Mutating a nanobody against HypC

The target is HypC, a hydrogenase assembly protein from the PVC group of bacteria.

Target sequence: MCLAVPMRVCEIYDDGSAVLELDGASYKASLCLLDDVKRGDFVIVHAGFAIEKVHQKEADERIQLFRELAEIQKENNL

Starting nanobody sequence: QVQLQESGGGLVQAGGSLRLSCAASERQDGIAVEGWFRQGPGKEREFAAAIFVDDGATYYADSVKGRFTISRDNDKNTVYLQMNSLKPDDTAVYYCAAIGAGGSEVSPGLMTKRYWGQGTQVTVSS

The site on the target comprises Lys28, Ala29, Ser30, His46, Phe49 and Ile51 in strands, and Cys32, Leu33, Asp35, Ala47 and Gly48 in loops. All structures and binding effects here are computed, not measured. Numbering is sequential along each chain rather than by an antibody scheme. Mutations are always in the binder, and each mutant is built on and compared with the running best, initially the starting nanobody.

The starting nanobody has no reliable placement on the target. Would skipping Gly109 to Asp, Leu110 to Phe and Arg114 to Met, all in CDR3, mean missing a better binder? Yes, predicted binding improves, and this mutant becomes the running best. Phe110 lies against target Ser17, Lys28, Ala29 and Ser30, Met114 grazes target Cys32, and Asp109 makes no lasting contact. The aromatic ring may anchor the loop against the strand, though no mutation is isolated.

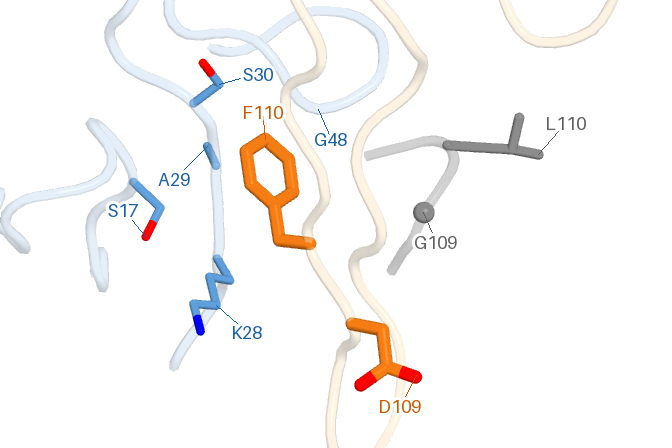
Leu110 to Phe and Gly109 to Asp near target Lys28 and Ser30, with the old binder overlaid on the new pose, old side chains gray, new ones orange and target residues blue. Throughout, dashed lines are the polar contacts of just the one model drawn; the discussion ignores those that don't recur across predictions.

In CDR2, Phe52 nestles among target Leu33, His46, Ala47, Phe49 and Ile51, a largely hydrophobic patch, while Asp55 hydrogen-bonds to target His46. What would you expect from Phe52 to Leu with Asp55 to Ser? Much weaker predicted binding, with no dependable pose. Leucine probably covers less of the patch, and serine may not reach the histidine.

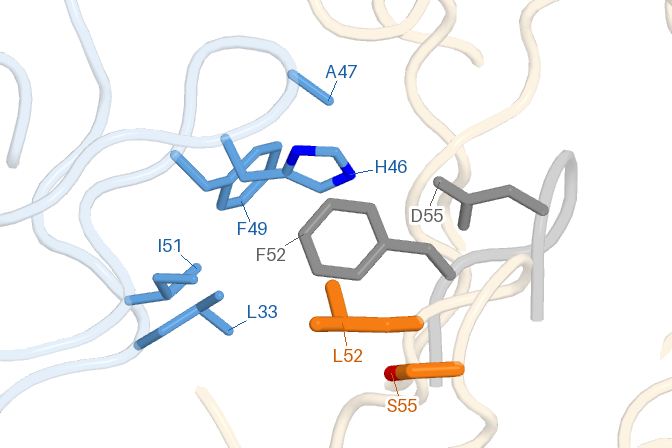
Phe52 to Leu and Asp55 to Ser beside target His46 and Phe49.

Phe52 covers that patch, Tyr59 in CDR2 rests against target His46 and Ile51, and Gly100 in CDR3 has no regular partner. Is binding lost with Phe52 to Ile, Tyr59 to Phe and Gly100 to Arg? Yes, predicted binding falls sharply, and the placement becomes uncertain. Branched isoleucine may substitute poorly for a flat ring.

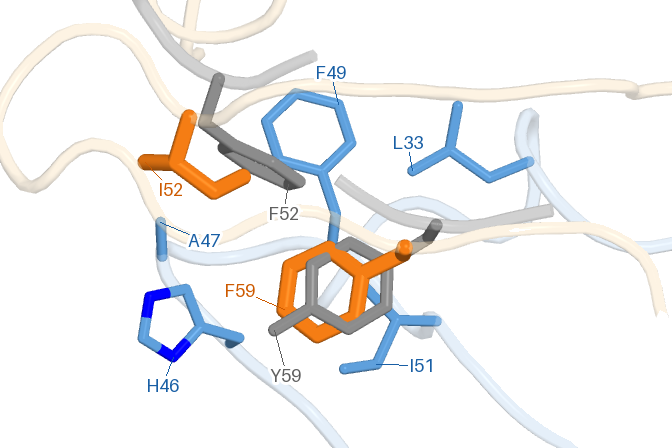
Phe52 to Ile and Tyr59 to Phe beside target His46 and Ile51.

Asp55 bonds to target His46, and Phe110 lies along the target's Lys28 strand. Does Asp55 to Ser with Phe110 to Tyr make the association less stable? Yes, it is predicted to be far less stable, with no settled pose. A lost hydrogen bond or a poorly accommodated hydroxyl could be responsible.

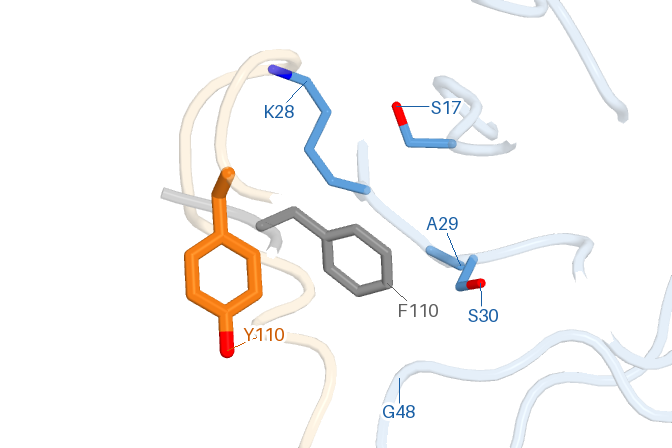
Phe110 to Tyr near target Lys28, Ala29 and Ser30.

In CDR3, Ile99 contacts target Cys32 and Phe49, Pro108 meets target Lys28, and Phe110 covers the same strand. Would dropping Ile99 to Val, Pro108 to Ile and Phe110 to Pro mean missing a better binder? No, predicted binding declines and the pose is unclear. Moving the proline probably reshapes the loop, while the smaller residues offer less surface.

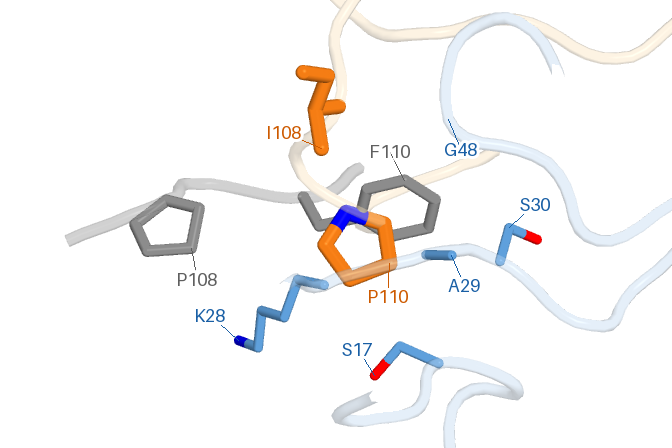
Phe110 to Pro and Pro108 to Ile near target Lys28 and Ser30.

Val33 in CDR1 touches target Leu33 and Phe49, while Phe52 and Phe110 cover the patch and strand. What should Val33 to Ala, Phe52 to Pro and Phe110 to Leu do to binding? They are predicted to weaken it greatly, leaving no trustworthy pose. All three side chains shrink, which likely strips away hydrophobic contact.

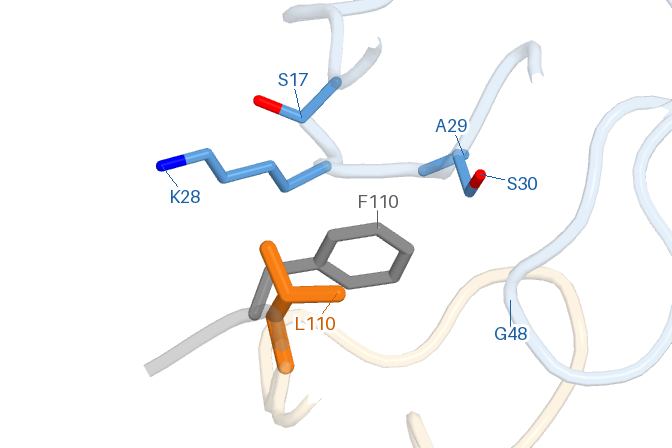
Phe110 to Leu, overlaid on the earlier pose, near target Lys28 and Ser30.

Ala57 in CDR2 only brushes target His46. Is binding lost when Ala57 to Arg joins Phe52 to Ile on the patch and Phe110 to Glu on the strand? Yes, modelled binding drops steeply, and no clear placement emerges. Both rings are gone, and the new charges may be costly to bury.

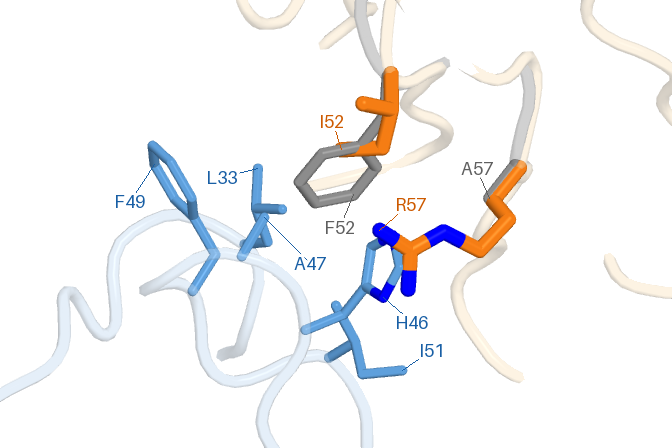
Phe52 to Ile and Ala57 to Arg, overlaid on the earlier pose, near target His46 and Phe49.

Phe52 and Tyr59 share target His46 and Ile51, and Phe110 covers the strand. Do Phe52 to Ile, Tyr59 to Phe and Phe110 to Tyr destabilize the association? Yes, severely in the prediction, which yields no reliable pose. These are chemically mild changes, suggesting that exact shape or hydroxyl placement matters.

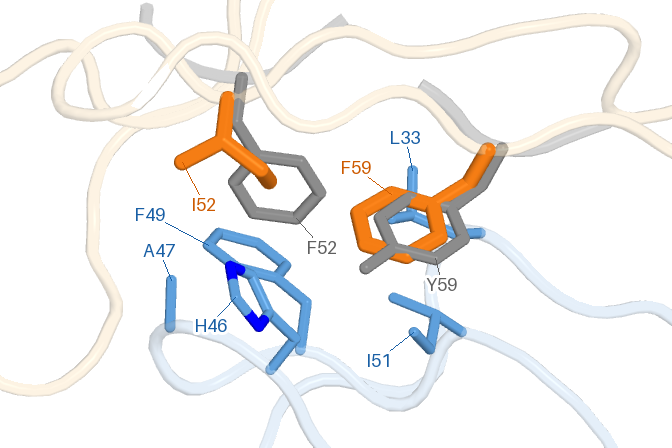
Phe52 to Ile and Tyr59 to Phe near target Leu33, His46 and Ile51.

Ala32 in CDR1 skims target Phe49, part of the patch under Phe52. Would omitting Ala32 to Gly with Phe52 to Lys mean missing a better binder? No, computed binding is far weaker and the placement doubtful. A charged lysine probably suits this greasy surface poorly, and glycine may loosen CDR1.

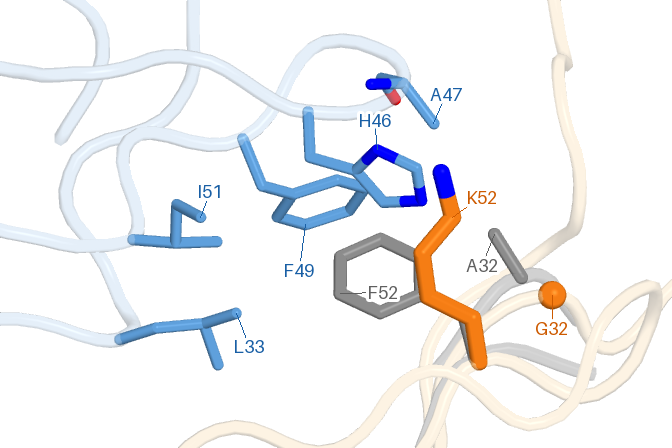
Phe52 to Lys and Ala32 to Gly, overlaid on the earlier pose, near target Leu33 and Phe49.

Tyr59 leans on target His46 and Ile51, while Ser104 in CDR3 has no consistent contact. What would you expect from Tyr59 to Leu with Ser104 to Glu? About the same predicted binding, so the running best stands. Leu59 meets target Leu33 and Ile51, and Glu104 stays free. Binder Ala50 loses contact with target Leu33, and binder Thr112 its hydrogen bond to target Ser30. Leucine's hydrophobic contact may offset those losses.

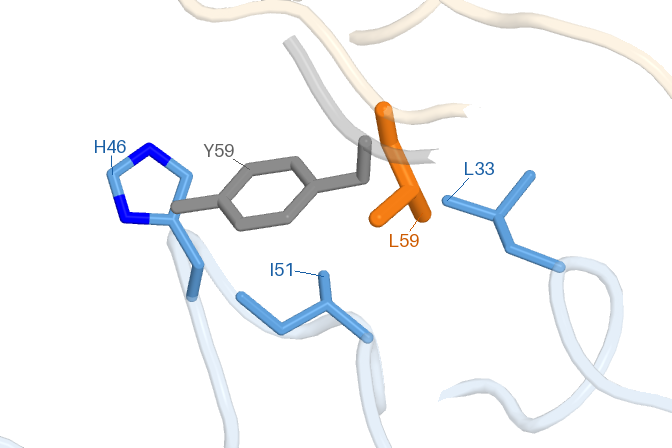
Tyr59 to Leu beside target Leu33, His46 and Ile51.

Is binding lost with Phe52 to Leu on the patch and Gly102 to Asp at a CDR3 position lacking a steady partner? Yes, predicted binding declines greatly, without a dependable pose. The missing ring is the likelier cause, though aspartate could also disturb CDR3.

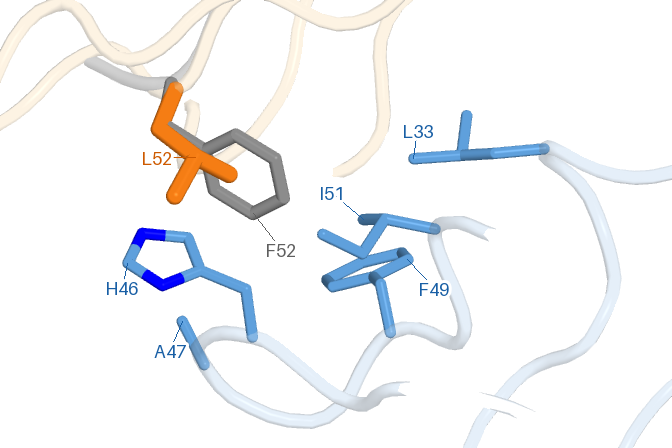
Phe52 to Leu, overlaid on the earlier pose, near target Leu33, Phe49 and Ile51.

In CDR3, Met111 has no lasting contact and Thr112 hydrogen-bonds to target Ser30. Do Met111 to Arg and Thr112 to Val make the association less stable? No, it is predicted to be more stable, and this mutant becomes the running best. Val112 sits against target Ser30 and Phe49, while Arg111 finds no partner. Binder Glu105 gains a backbone-to-backbone hydrogen bond with target Lys28, and touches target Gly48 and bonds to its backbone. Valine, shaped like threonine but nonpolar, may suit the target's ring, though either mutation could reposition the loop.

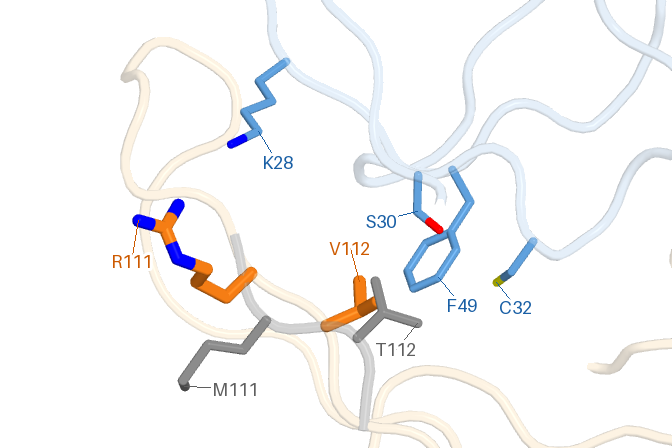
Thr112 to Val and Met111 to Arg near target Ser30 and Phe49.

Val33 contacts target Leu33 and Phe49, Asp55 bonds to target His46, and Ser107 in CDR3 grazes target Lys28. Would discarding Val33 to Leu, Asp55 to Asn and Ser107 to Tyr mean missing a better binder? No, predicted binding is much weaker. The new leucine keeps valine's partners, Tyr107 meets target Val19 and Lys28, and Asn55 only brushes target His46, which bonds to binder Asp54 instead. Binder Ala50 and Val112 lose target Leu33 and Ser30, respectively. Crowding by leucine or loss of the aspartate's charge may outweigh the added contacts.

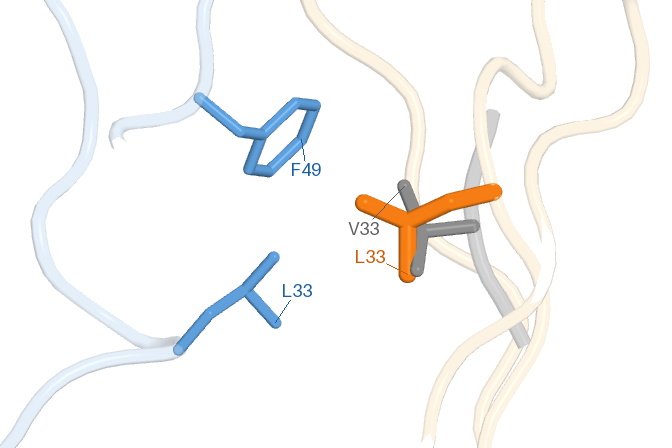
Val33 to Leu beside target Leu33 and Phe49.

Gly30 in CDR1 and Gly100 and Gly102 in CDR3 make no persistent target contact. What should Gly30 to Asn, Gly100 to Glu and Gly102 to Thr do, if anything? They strengthen predicted binding and are carried into the running best. None of the new residues engages the target steadily, so contacts do not explain the gain. Replacing flexible glycines may stiffen the loops.

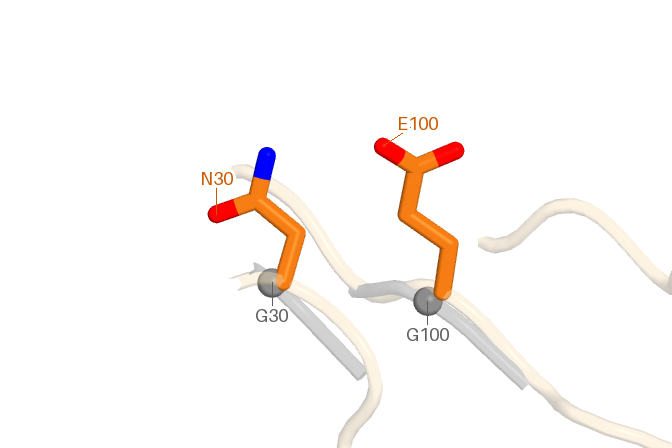
Gly30 to Asn and Gly100 to Glu, with no target residue close enough to draw.

Val33 and Phe52 share target Leu33 and Phe49, and Asp55 bonds to target His46. Is binding lost with Val33 to Lys, Phe52 to Leu and Asp55 to Tyr? Yes, the predicted loss is large and the pose uncertain. Charge on the patch, a missing ring and a disrupted hydrogen bond could each contribute.

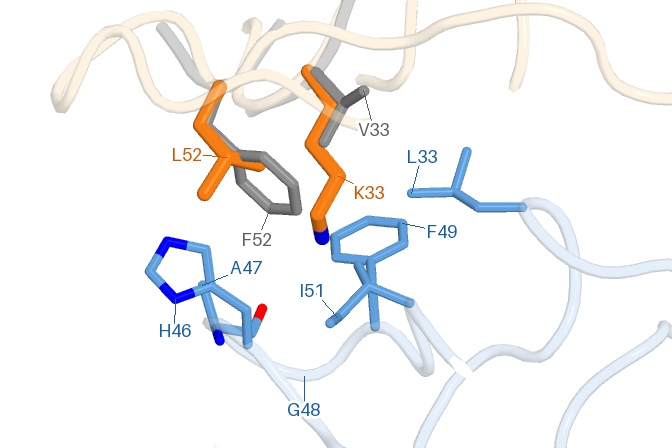
Phe52 to Leu and Val33 to Lys, overlaid on the earlier pose, near target Leu33 and Phe49.

In CDR3, Gly103 has no regular partner and Pro108 now only skims target Lys28. Do Gly103 to Pro and Pro108 to Gly make the association less stable? Yes, far less stable in the model. Neither new residue holds a contact. Phe110 gains target Phe49, but binder Glu105 loses its backbone bond with target Lys28 and its close fit against target Gly48. Relocating the proline probably changes the loop's shape.

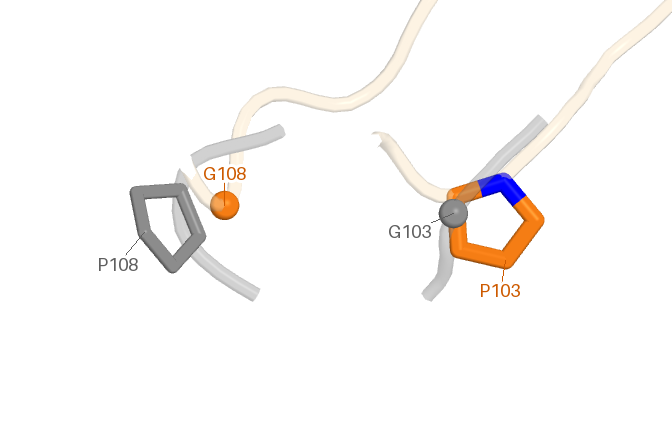
Pro108 to Gly and Gly103 to Pro, with no target residue close enough to draw.

Phe52 covers the patch, Tyr59 meets target His46 and Ile51, and Val112 sits against target Ser30 and Phe49. Would leaving out Phe52 to Asn, Tyr59 to Trp and Val112 to Tyr mean missing a better binder? No, predicted binding is far weaker, and the nanobody cannot be placed reliably. Polar asparagine is probably a poor match for the patch, and the two larger side chains may crowd the interface.

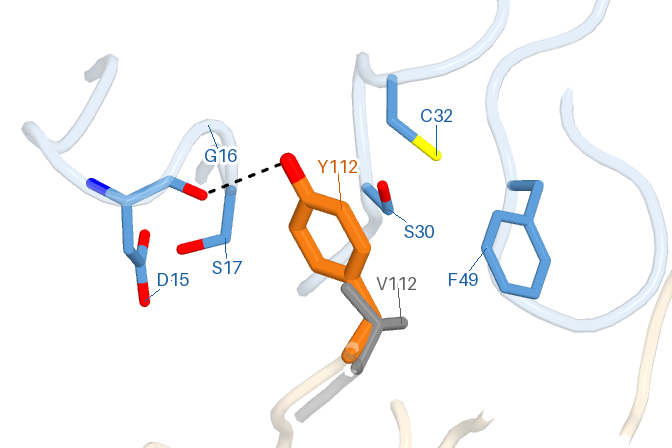
Val112 to Tyr near target Ser30, Cys32 and Phe49.

Ala101 in CDR3 rests against target Phe49, Gly103 has no regular partner, and Pro108 skims target Lys28. What would you expect from Ala101 to Lys combined with Gly103 to Pro and Pro108 to Gly? Predicted binding improves, and all three enter the running best. Lys101 keeps target Phe49 and hydrogen-bonds to the backbone of target Ala47. Pro103 stays free, Gly108 grazes target Lys28, and binder Asp109 forms a salt bridge with that lysine. Binder Glu105 again loses its backbone bond with target Lys28 and its fit against target Gly48, and Val112 loses target Ser30. Only Lys101 distinguishes this mutant from the one with just the proline relocated, so it earns the credit in this setting, probably because its long chain can lie along the ring while its amine reaches a backbone carbonyl.

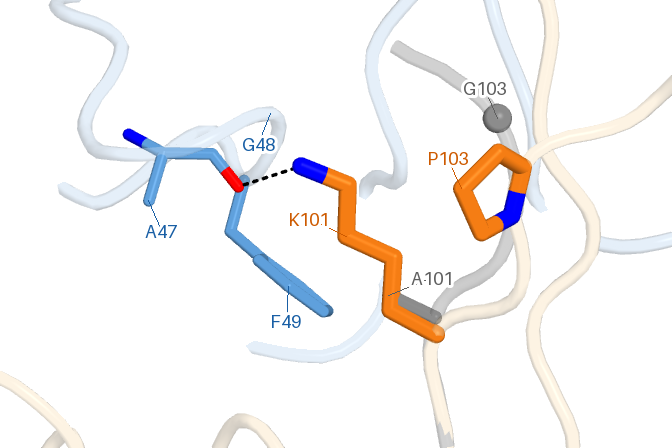
Ala101 to Lys and Gly103 to Pro near target Ala47, Gly48 and Phe49.

Phe110 now makes a backbone hydrogen bond to target Lys28 and lies against target Lys28, Ala29 and Gly48, while Val112 touches target Phe49. Is binding lost with Phe110 to Val and Val112 to Ile? Yes, modelled binding falls sharply. Ile112 reaches target Ser30 as well as Phe49, but Val110 keeps no lasting contact. Valine is probably too short to replace the ring against the strand, though the bulkier isoleucine could also shift the loop.

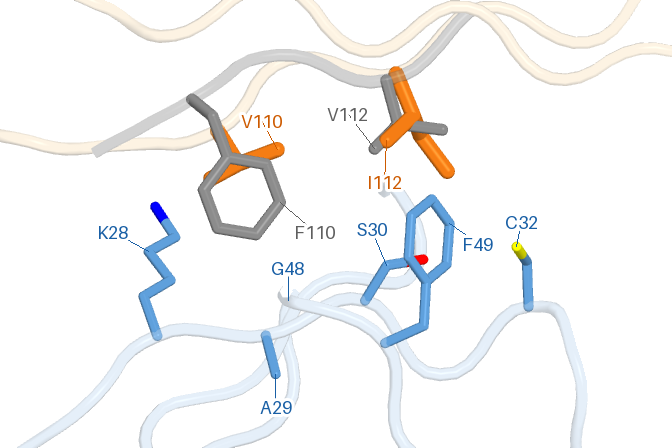
Phe110 to Val and Val112 to Ile near target Lys28, Ser30 and Phe49.

The best design overall is the mutant that brings in Lys101. It carries Gly30 to Asn, Gly100 to Glu, Ala101 to Lys, Gly102 to Thr, Gly103 to Pro, Pro108 to Gly, Gly109 to Asp, Leu110 to Phe, Met111 to Arg, Thr112 to Val and Arg114 to Met. It is predicted to bind far better than the starting nanobody, with moderate confidence in the modelled interface.

Final nanobody sequence: QVQLQESGGGLVQAGGSLRLSCAASERQDNIAVEGWFRQGPGKEREFAAAIFVDDGATYYADSVKGRFTISRDNDKNTVYLQMNSLKPDDTAVYYCAAIEKTPSEVSGDFRVKMYWGQGTQVTVSS

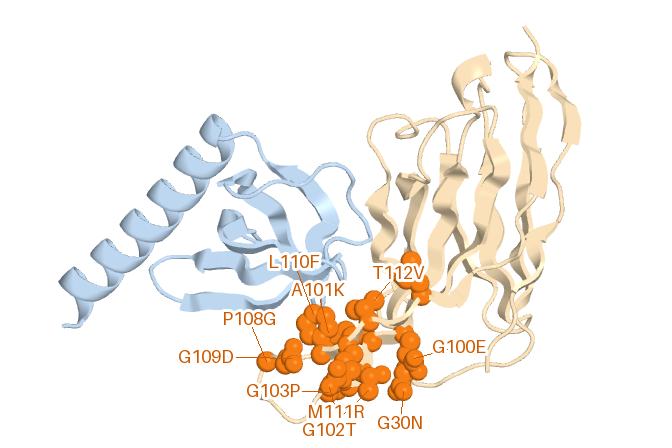
The whole final complex, with the target pale blue, the binder pale orange and side chains that differ from the start as orange spheres.

The predictions favor a binder that covers the hydrophobic surface around target Leu33, Phe49 and Ile51 while holding the target's Lys28 strand. Phenylalanines at binder positions 52 and 110 appear central: every mutant replacing either fares worse, although neither is changed alone. Nonpolar binder residues Val33, Phe47, Ala50, Ile99, Val112 and Met114 complete the cover over target Cys32, Leu33 and Phe49. Position 59 appears to accept leucine as well as tyrosine against target Ile51.

Around this core, the predictions favor polar partners: binder Asp55 for target His46, binder Lys101 for the backbone of target Ala47, and binder Asp109 for target Lys28. They disfavor mutants that lose either phenylalanine, even to a similar residue, put charge on the hydrophobic patch at positions 33 or 52, replace Asp55, or move the CDR3 proline without Lys101.